# Designing an antibody Fv against a TfoX C-terminal domain-containing protein

A helical surface that mixes leucines with aspartates and glutamate poses an awkward chemical problem: its nonpolar groups gain from burial, while its carboxylates are costly to strip of water. Such a site occurs on this target, a TfoX C-terminal domain-containing protein from Pseudomonadota, possibly represented here by a single domain.

Target sequence: MHMLASAGIESEAQLRELGAVAAYAAVQRAGFKPSLNLLWAIEGALSNRHWQDVAHDDRLDLLLALDHFLGHTN

Starting Fv: VH: EVQLVQSGAEVKKPGSSVKVSCKASGGSINRYSISWVRQAPGQGLEWMGVINRRFGLLNYAQKFQGRVTITADESTSTAYMELSSLRSEDTAVYYCARRNNNPLNLRYWGQGTLVTVSS VL: NFMLTQPHSVSESPGKTVTISCTRSSGSIGSNDVQWYQQRPGSAPTTVIYENNKRPSGVPDRFSGSIDSSSNSASLTISGLKTEDEADYYCQSTGISLSQGVFGGGTKLTVL

Modelled complex:
Amino acid sequence: MHMLASAGIESEAQLRELGAVAAYAAVQRAGFKPSLNLLWAIEGALSNRHWQDVAHDDRLDLLLALDHFLGHTN
Amino acid sequence: EVQLVQSGAEVKKPGSSVKVSCKASGGSINRYSISWVRQAPGQGLEWMGVINRRFGLLNYAQKFQGRVTITADESTSTAYMELSSLRSEDTAVYYCARRNNNPLNLRYWGQGTLVTVSS
Amino acid sequence: NFMLTQPHSVSESPGKTVTISCTRSSGSIGSNDVQWYQQRPGSAPTTVIYENNKRPSGVPDRFSGSIDSSSNSASLTISGLKTEDEADYYCQSTGISLSQGVFGGGTKLTVL
Repeated sequence: MHMLASAGIESEAQLRELGAVAAYAAVQRAGFKPSLNLLWAIEGALSNRHWQDVAHDDRLDLLLALDHFLGHTN
Repeated sequence: EVQLVQSGAEVKKPGSSVKVSCKASGGSINRYSISWVRQAPGQGLEWMGVINRRFGLLNYAQKFQGRVTITADESTSTAYMELSSLRSEDTAVYYCARRNNNPLNLRYWGQGTLVTVSS
Repeated sequence: NFMLTQPHSVSESPGKTVTISCTRSSGSIGSNDVQWYQQRPGSAPTTVIYENNKRPSGVPDRFSGSIDSSSNSASLTISGLKTEDEADYYCQSTGISLSQGVFGGGTKLTVL
């Protein structure tokens, strides 16, 4: 999508190498204010699941991983 | 139903290290967040840290930073907590727990591992 | 960070109702989901409430949880008390604003 490309993520291979947390954080660092739906959608694409299933099953783990990632990358 | 089975009780001397294991019976250990919690005799529950290898989560309570190492081995479905530079106040029951996210996994605690640190 | 404060002990007779409080010292109690754990002597804790007010499968409906923003607290309510409910109870708050779990100090419930 537009936000991923603007953050320098231009292929599925790059996205898969980064993972959902690092990719979402890169979009934030590029100056966007993405909703959490983007986080769910990225993980859904990587794990072949609908974003609503990700939000239901992985919400807390993804949010904790994101918080941890942002705390270590300042 | 998923079970978390921990290694047996240990007696350790001050200054040594202990490594407690936590084996998941119903799936990959890396897919889920595994938390470590301890309880000193007669005391409450104290959170130590959490690992989720799938999402790159590894975080320690500040109190244990520098002394605790939490790891996971997917090939054996086992998580590990290692605590170094043991002191007498580290005497406690150490629990692993699968701590989140949807109703199916909220009740899964390991049976506990007593670690006694004595001179 | 914040602390969760619970009464040290509560007691009540079989068949009655008890409420155990869990008060958050700073920030809103509603900012993070609250869990409640039951621990019988010699046993590992088990979850009786998650996400403020939800019960895991197998937990009787006489266990209920609630949030009160005016007192900045969560509560565990156990109705129809049975002697088997005698245990220590811990609240816990988890969520994105906490990279670490926070436990209350625990409440010893005696059923007389």

Numbering runs sequentially along each chain, not by an antibody scheme, and VH or VL marks the binder's residues. All structures and effects are model predictions, untested by experiment. The starting Fv, which has no reliable modelled pose on the target, is the current lead at the outset.

## Histidine in place of VH Leu57, lysine in place of VH Arg99

This variant is predicted to diminish binding. It makes CDR-H2 more polar and trades a CDR-H3 guanidinium for an amine, but neither design is placed securely enough to reveal a cause.

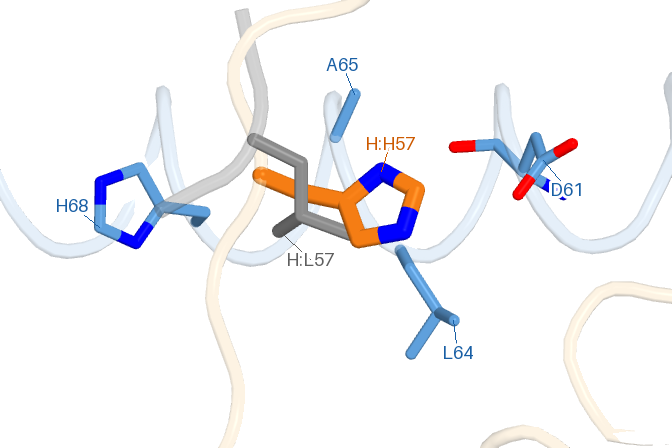
Histidine (orange) in place of VH Leu57 (gray), with target Asp61, Leu64, Ala65 and His68 (blue). These views use one predicted model apiece and draw its polar contacts as dashes; a bond that most other predictions lack is treated as absent in the text.

## Arginine in place of VH Phe55, phenylalanine in place of VH Asn102

The pair is computed to be unfavorable. CDR-H2 exchanges an aromatic ring for a charge while CDR-H3 gains a ring, and the pose stays uncertain.

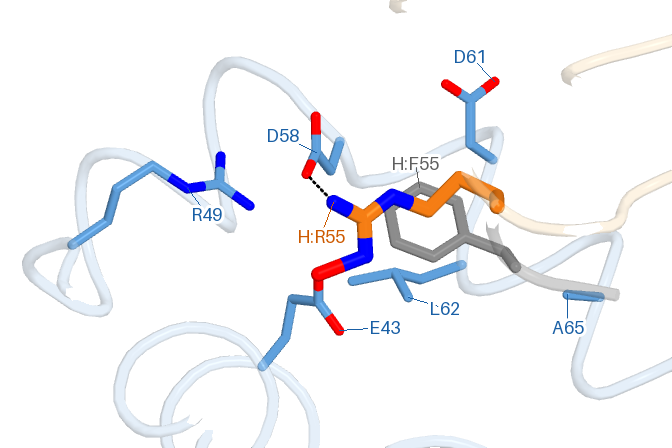
Arginine in place of VH Phe55, with target Glu43, Arg49, Asp58 and Asp61.

## Lysine in place of VH Phe55, histidine in place of VH Asn101

Predicted binding falls. A cation might seem suited to an acidic site, but this combination yields no dependable pose, so no contact explains the loss.

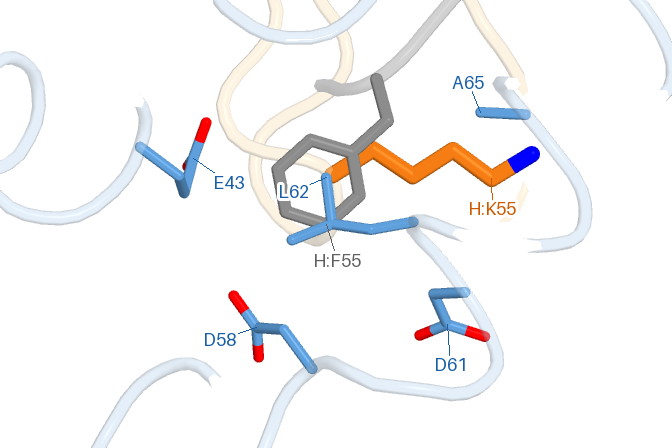
Lysine in place of VH Phe55, with target Glu43, Asp58, Asp61 and Leu62.

## Alanine in place of VH Gly56, methionine in place of VL Thr94

Computed binding is essentially unchanged. The extra nonpolar bulk in CDR-H2 and CDR-L3 does not settle the pose, and neither mutation is kept.

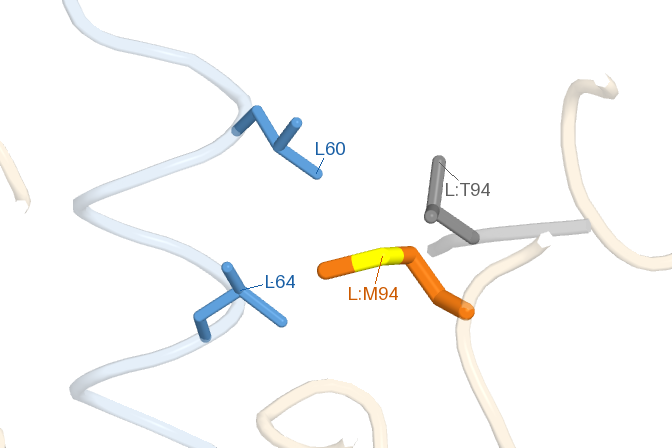
Methionine in place of VL Thr94, with target Leu60 and Leu64.

## Tryptophan in place of VH Phe55, methionine in place of VH Arg99

Together these are predicted to diminish binding. One enlarges a ring and the other removes a positive charge; with the interface unresolved, either could be responsible.

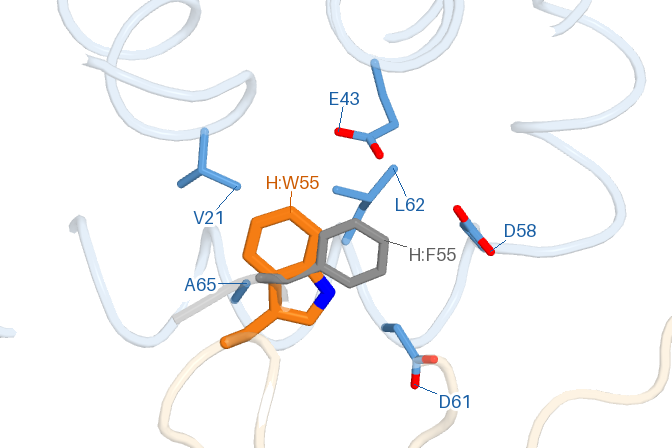
Tryptophan in place of VH Phe55, with target Val21, Glu43, Asp61 and Leu62.

## Aspartate in place of VH Arg54, histidine in place of VH Leu58

The computed effect is unfavorable. Turning a cation into an anion could repel the acidic surface, though there is no trustworthy pose to support that inference.

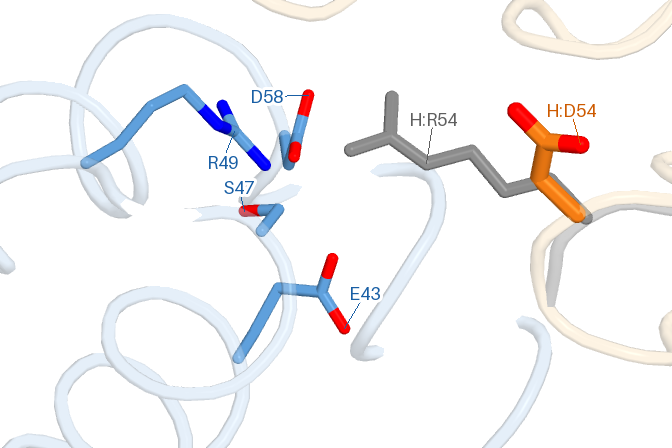
Aspartate in place of VH Arg54, with target Glu43, Ser47, Arg49 and Asp58.

## Histidine in place of VH Phe55, phenylalanine in place of VL Ile96

Binding is predicted to weaken. CDR-H2 receives a smaller, more polar ring and CDR-L3 a bulkier side chain, but where they meet the target is unclear.

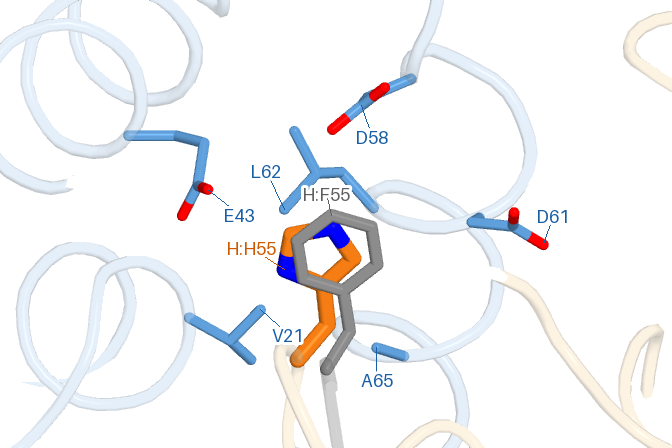
Histidine in place of VH Phe55, with target Glu43, Asp58, Asp61 and Leu62.

## Isoleucine in place of VH Asn102, valine in place of VL Ser99

This combination is computed to be unfavorable. Branched hydrocarbons replace polar groups in CDR-H3 and CDR-L3 without producing a defined fit against the target's leucines.

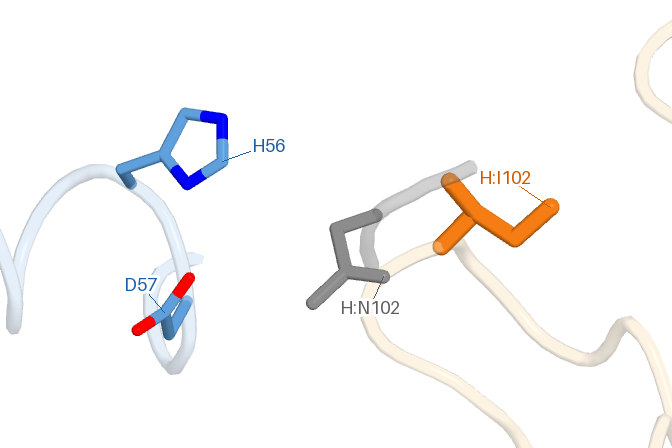
Isoleucine in place of VH Asn102, with target His56 and Asp57.

## Histidine in place of VH Ser33, valine in place of VH Asn100

The prediction is diminished binding. A small CDR-H1 hydroxyl gives way to a ring and CDR-H3 loses an amide, with the pose too doubtful to show which matters.

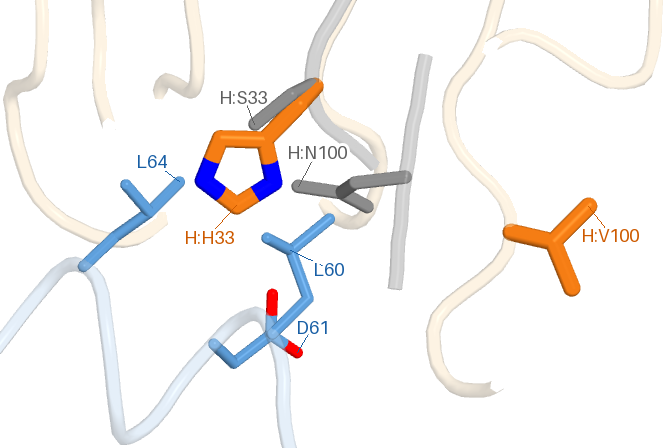
Histidine in place of VH Ser33 and valine in place of VH Asn100, with target Leu60, Asp61 and Leu64 and the old binder overlaid on the new pose.

## Glutamine in place of VH Leu57, histidine in place of VH Asn101

These mutations are computed to be unfavorable, so the starting Fv remains the current lead. Both polar replacements of VH Leu57 accompany losses, hinting at a nonpolar preference, but neither comes alone or with a reliable pose.

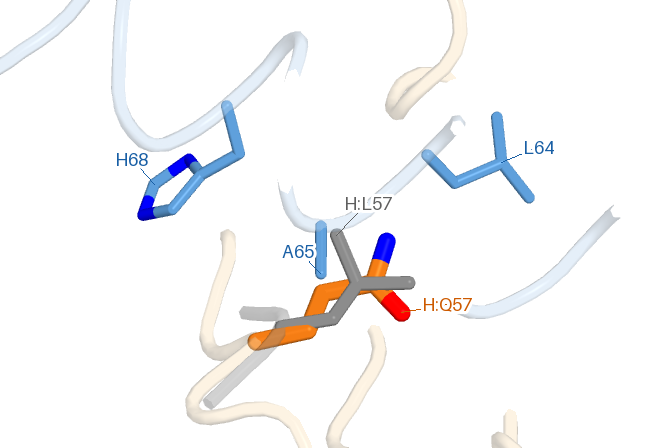
Glutamine in place of VH Leu57, with target Leu64, Ala65 and His68.

## Histidine in place of VH Tyr32, histidine in place of VL Ser97

The pair is predicted to boost binding, and this variant becomes the current lead. The Fv now adopts a credible pose, with VH His32 in CDR-H1 grazing target Asp61 and VL His97 in CDR-L3 just reaching target Asp67. Histidine can donate hydrogen bonds to carboxylates, but these contacts are too slight to explain the gain.

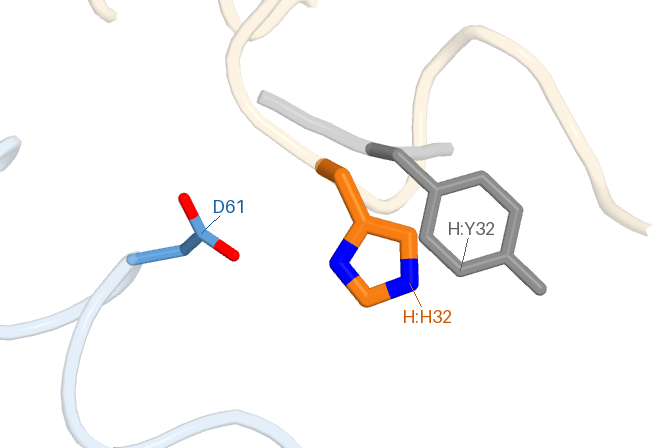
Histidine in place of VH Tyr32, with target Asp61.

## Leucine in place of VH Asn59, glutamate in place of VH Pro103

A large boost in binding is predicted, and both mutations join the current lead. In CDR-H2, VH Leu59 rests against target His68 as the asparagine does. In CDR-H3, VH Glu103 skims target Leu60, whereas the proline has no lasting contact.

More changes elsewhere: VH Asn102 gains a hydrogen bond to the backbone of target His56, VL Ile96 meets target Leu63, and VL His97 settles against target Asp67. Removing proline's backbone constraint may let CDR-H3 and the neighboring loop seat better, although this variant does not separate the mutations.

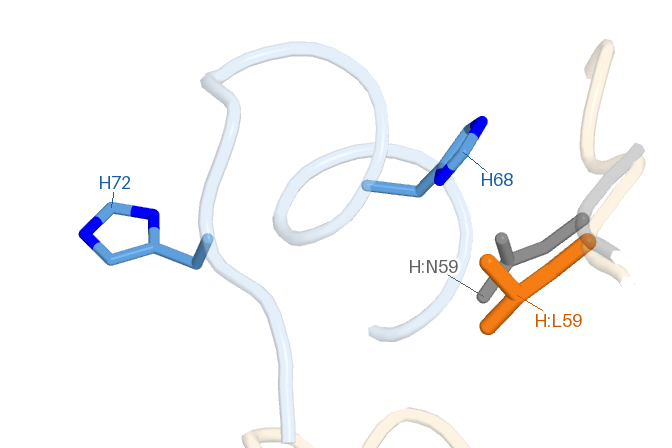
Leucine in place of VH Asn59, with target His68 and His72.

## Asparagine in place of VH Leu59, isoleucine in place of VL Leu98

The variant is computed to be roughly neutral and is not kept. VH Asn59 still lies against target His68, and neither isomer at VL position 98 engages the target steadily. VL Ile96 adds contacts with target Leu64 and Asp67 to no net benefit. Leucine at VH position 59 therefore seems unnecessary for the preceding gain.

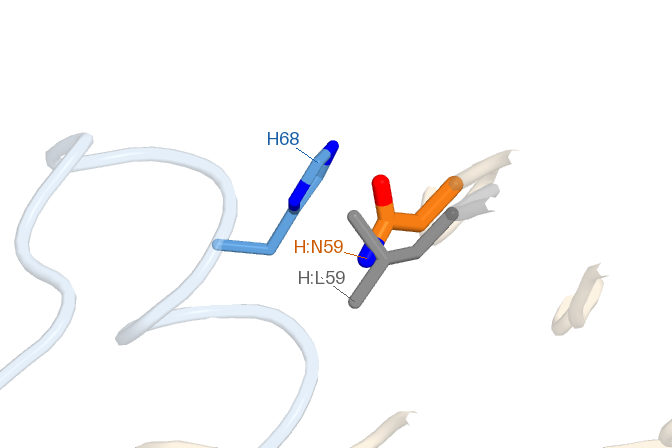
Asparagine in place of VH Leu59, with target His68.

## Glutamate in place of VH Asn102, tyrosine in place of VL Ser99

Predicted binding holds about level, and the current lead stands. Unlike the unengaged serine, VL Tyr99 lies across target Leu64 and His68 and hydrogen-bonds to the latter. VH Leu104 and VL Ile96 also gain packing. However, VH Glu102 loses the hydrogen bond to the backbone of target His56, only brushing that residue and target Leu60. The gains and the loss may cancel.

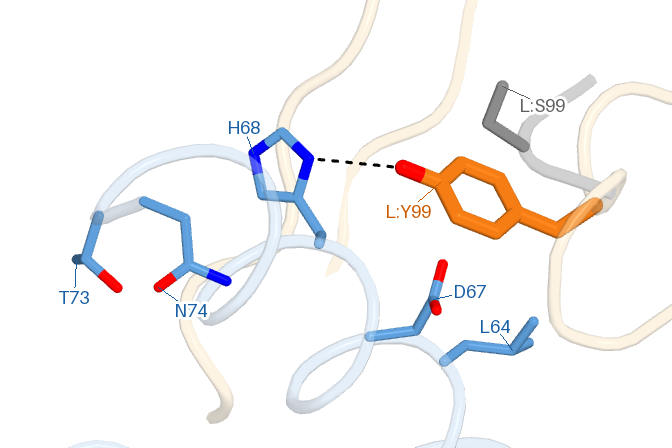
Tyrosine in place of VL Ser99, with target Leu64, Asp67 and His68.

## Lysine in place of VH Gly56, lysine in place of VH Arg99

This pair is computed to be strongly unfavorable. VH Lys99 preserves the salt bridge to target Asp61. VH Lys56 hydrogen-bonds to the backbone of target Glu17 and Leu18, whereas the glycine only grazes target His68.

Meanwhile, VH Arg31 loses its packing against target Arg49 and Asp58 and its salt bridge to the latter. VH Arg54 pairs with that aspartate instead, close to the like-charged target Arg49. A long side chain replacing glycine may rearrange this charge network, but lysine at VH position 99 appears in an earlier loss too and could contribute.

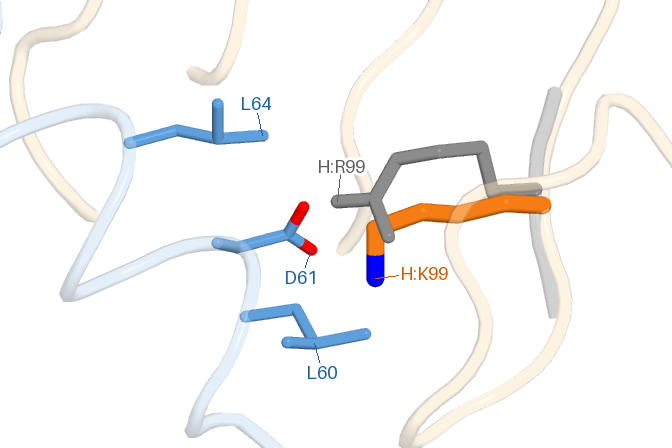
Lysine in place of VH Arg99, with target Leu60, Asp61 and Leu64.

## Asparagine in place of VH Leu59, leucine in place of VH Asn100

The computed effect is favorable, making this the current lead. VH Asn59 keeps the contact with target His68, and neither residue at VH position 100 touches the target consistently. Nearby, VH Leu104 gains a nonpolar contact with target Leu64. Since the same reversion is part of an earlier neutral pair, VH Leu100 is the likelier contributor, perhaps by shaping CDR-H3, though it is never tried alone.

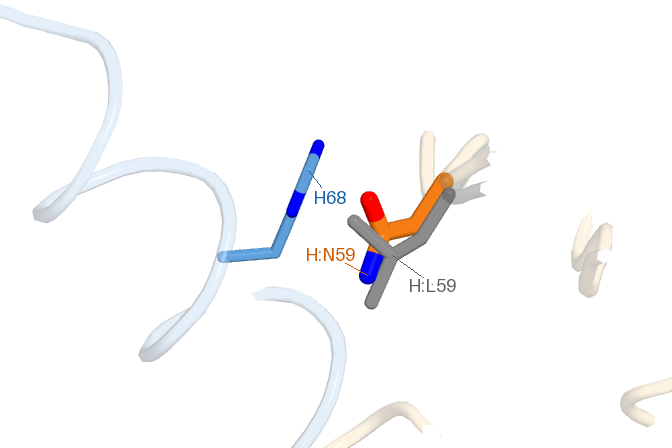
Asparagine in place of VH Leu59, with target His68.

## Threonine in place of VH Arg31, arginine in place of VH Ser33

These CDR-H1 mutations are predicted to diminish binding and are dropped. VH Thr31 gives up the arginine's packing against target Arg49 and Asp58 and its salt bridge to the aspartate. VH Arg33 contacts and ion-pairs with target Asp61, replacing the serine's side-chain and backbone hydrogen bonds. VH Arg54 again pairs with target Asp58 near target Arg49. The new salt bridges apparently do not repay the lost interactions.

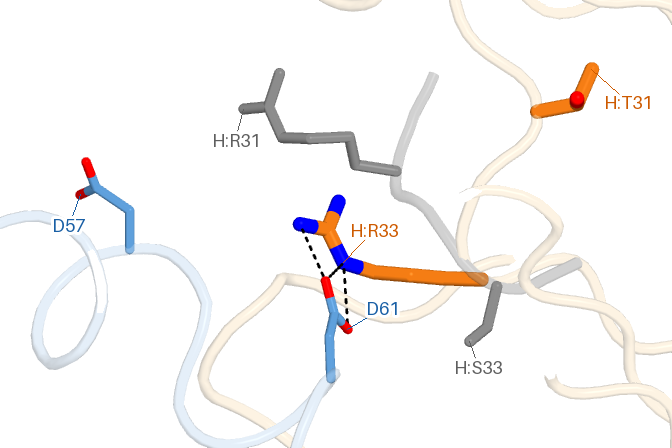
Threonine in place of VH Arg31 and arginine in place of VH Ser33, with target Asp57 and Asp61 and the old binder overlaid on the new pose.

## The final design and what the predictions favor

The best design carries histidine in place of both VH Tyr32 and VL Ser97, leucine in place of VH Asn100, and glutamate in place of VH Pro103. It has a confidently modelled interface and is predicted to bind far better than the start.

Final Fv: VH: EVQLVQSGAEVKKPGSSVKVSCKASGGSINRHSISWVRQAPGQGLEWMGVINRRFGLLNYAQKFQGRVTITADESTSTAYMELSSLRSEDTAVYYCARRLNNELNLRYWGQGTLVTVSS VL: NFMLTQPHSVSESPGKTVTISCTRSSGSIGSNDVQWYQQRPGSAPTTVIYENNKRPSGVPDRFSGSIDSSSNSASLTISGLKTEDEADYYCQSTGIHLSQGVFGGGTKLTVL

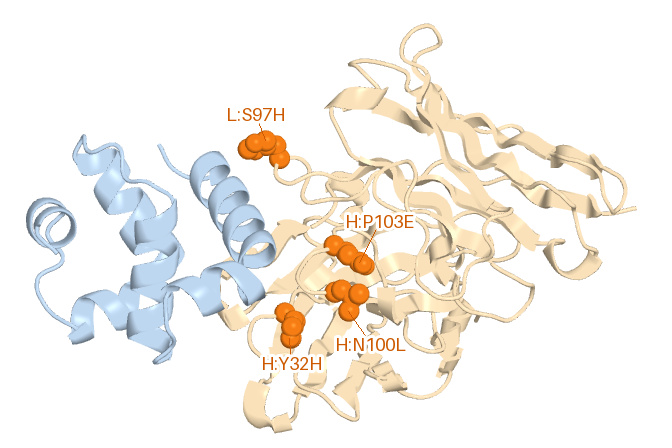
The final complex, with the target pale blue, the binder pale orange and side chains that differ from the start as orange spheres.

The predictions favor specific partners for the target's carboxylates. VH Arg31, Arg54 and Arg99 form salt bridges with target Asp58, Glu43 and Asp61, respectively. The small VH Ser33 also hydrogen-bonds to target Asp61, VL His97 hydrogen-bonds to target Asp67, and VH Asn101 rests against target Asp57.

Between these charges, they favor nonpolar side chains. VH Phe55 sits among target Glu43, Asp58, Asp61 and Leu62, and VH Leu57 covers target Ala65 and His68. That histidine also meets VH Asn59 and the backbone of VH Leu58. VH Leu104 and VL Ile96 together cover target Leu60, Leu63 and Leu64, possibly helped indirectly by VH Leu100 and Glu103.

The predictions argue against replacing the three arginines, enlarging VH Ser33, making VH Leu57 polar, putting lysine at VH position 56, or exchanging VH Phe55 for a cation, histidine or tryptophan. Each warning is provisional, because it rests on paired mutations. Added contacts alone are a poor guide to predicted binding when they come at the expense of existing hydrogen bonds or salt bridges.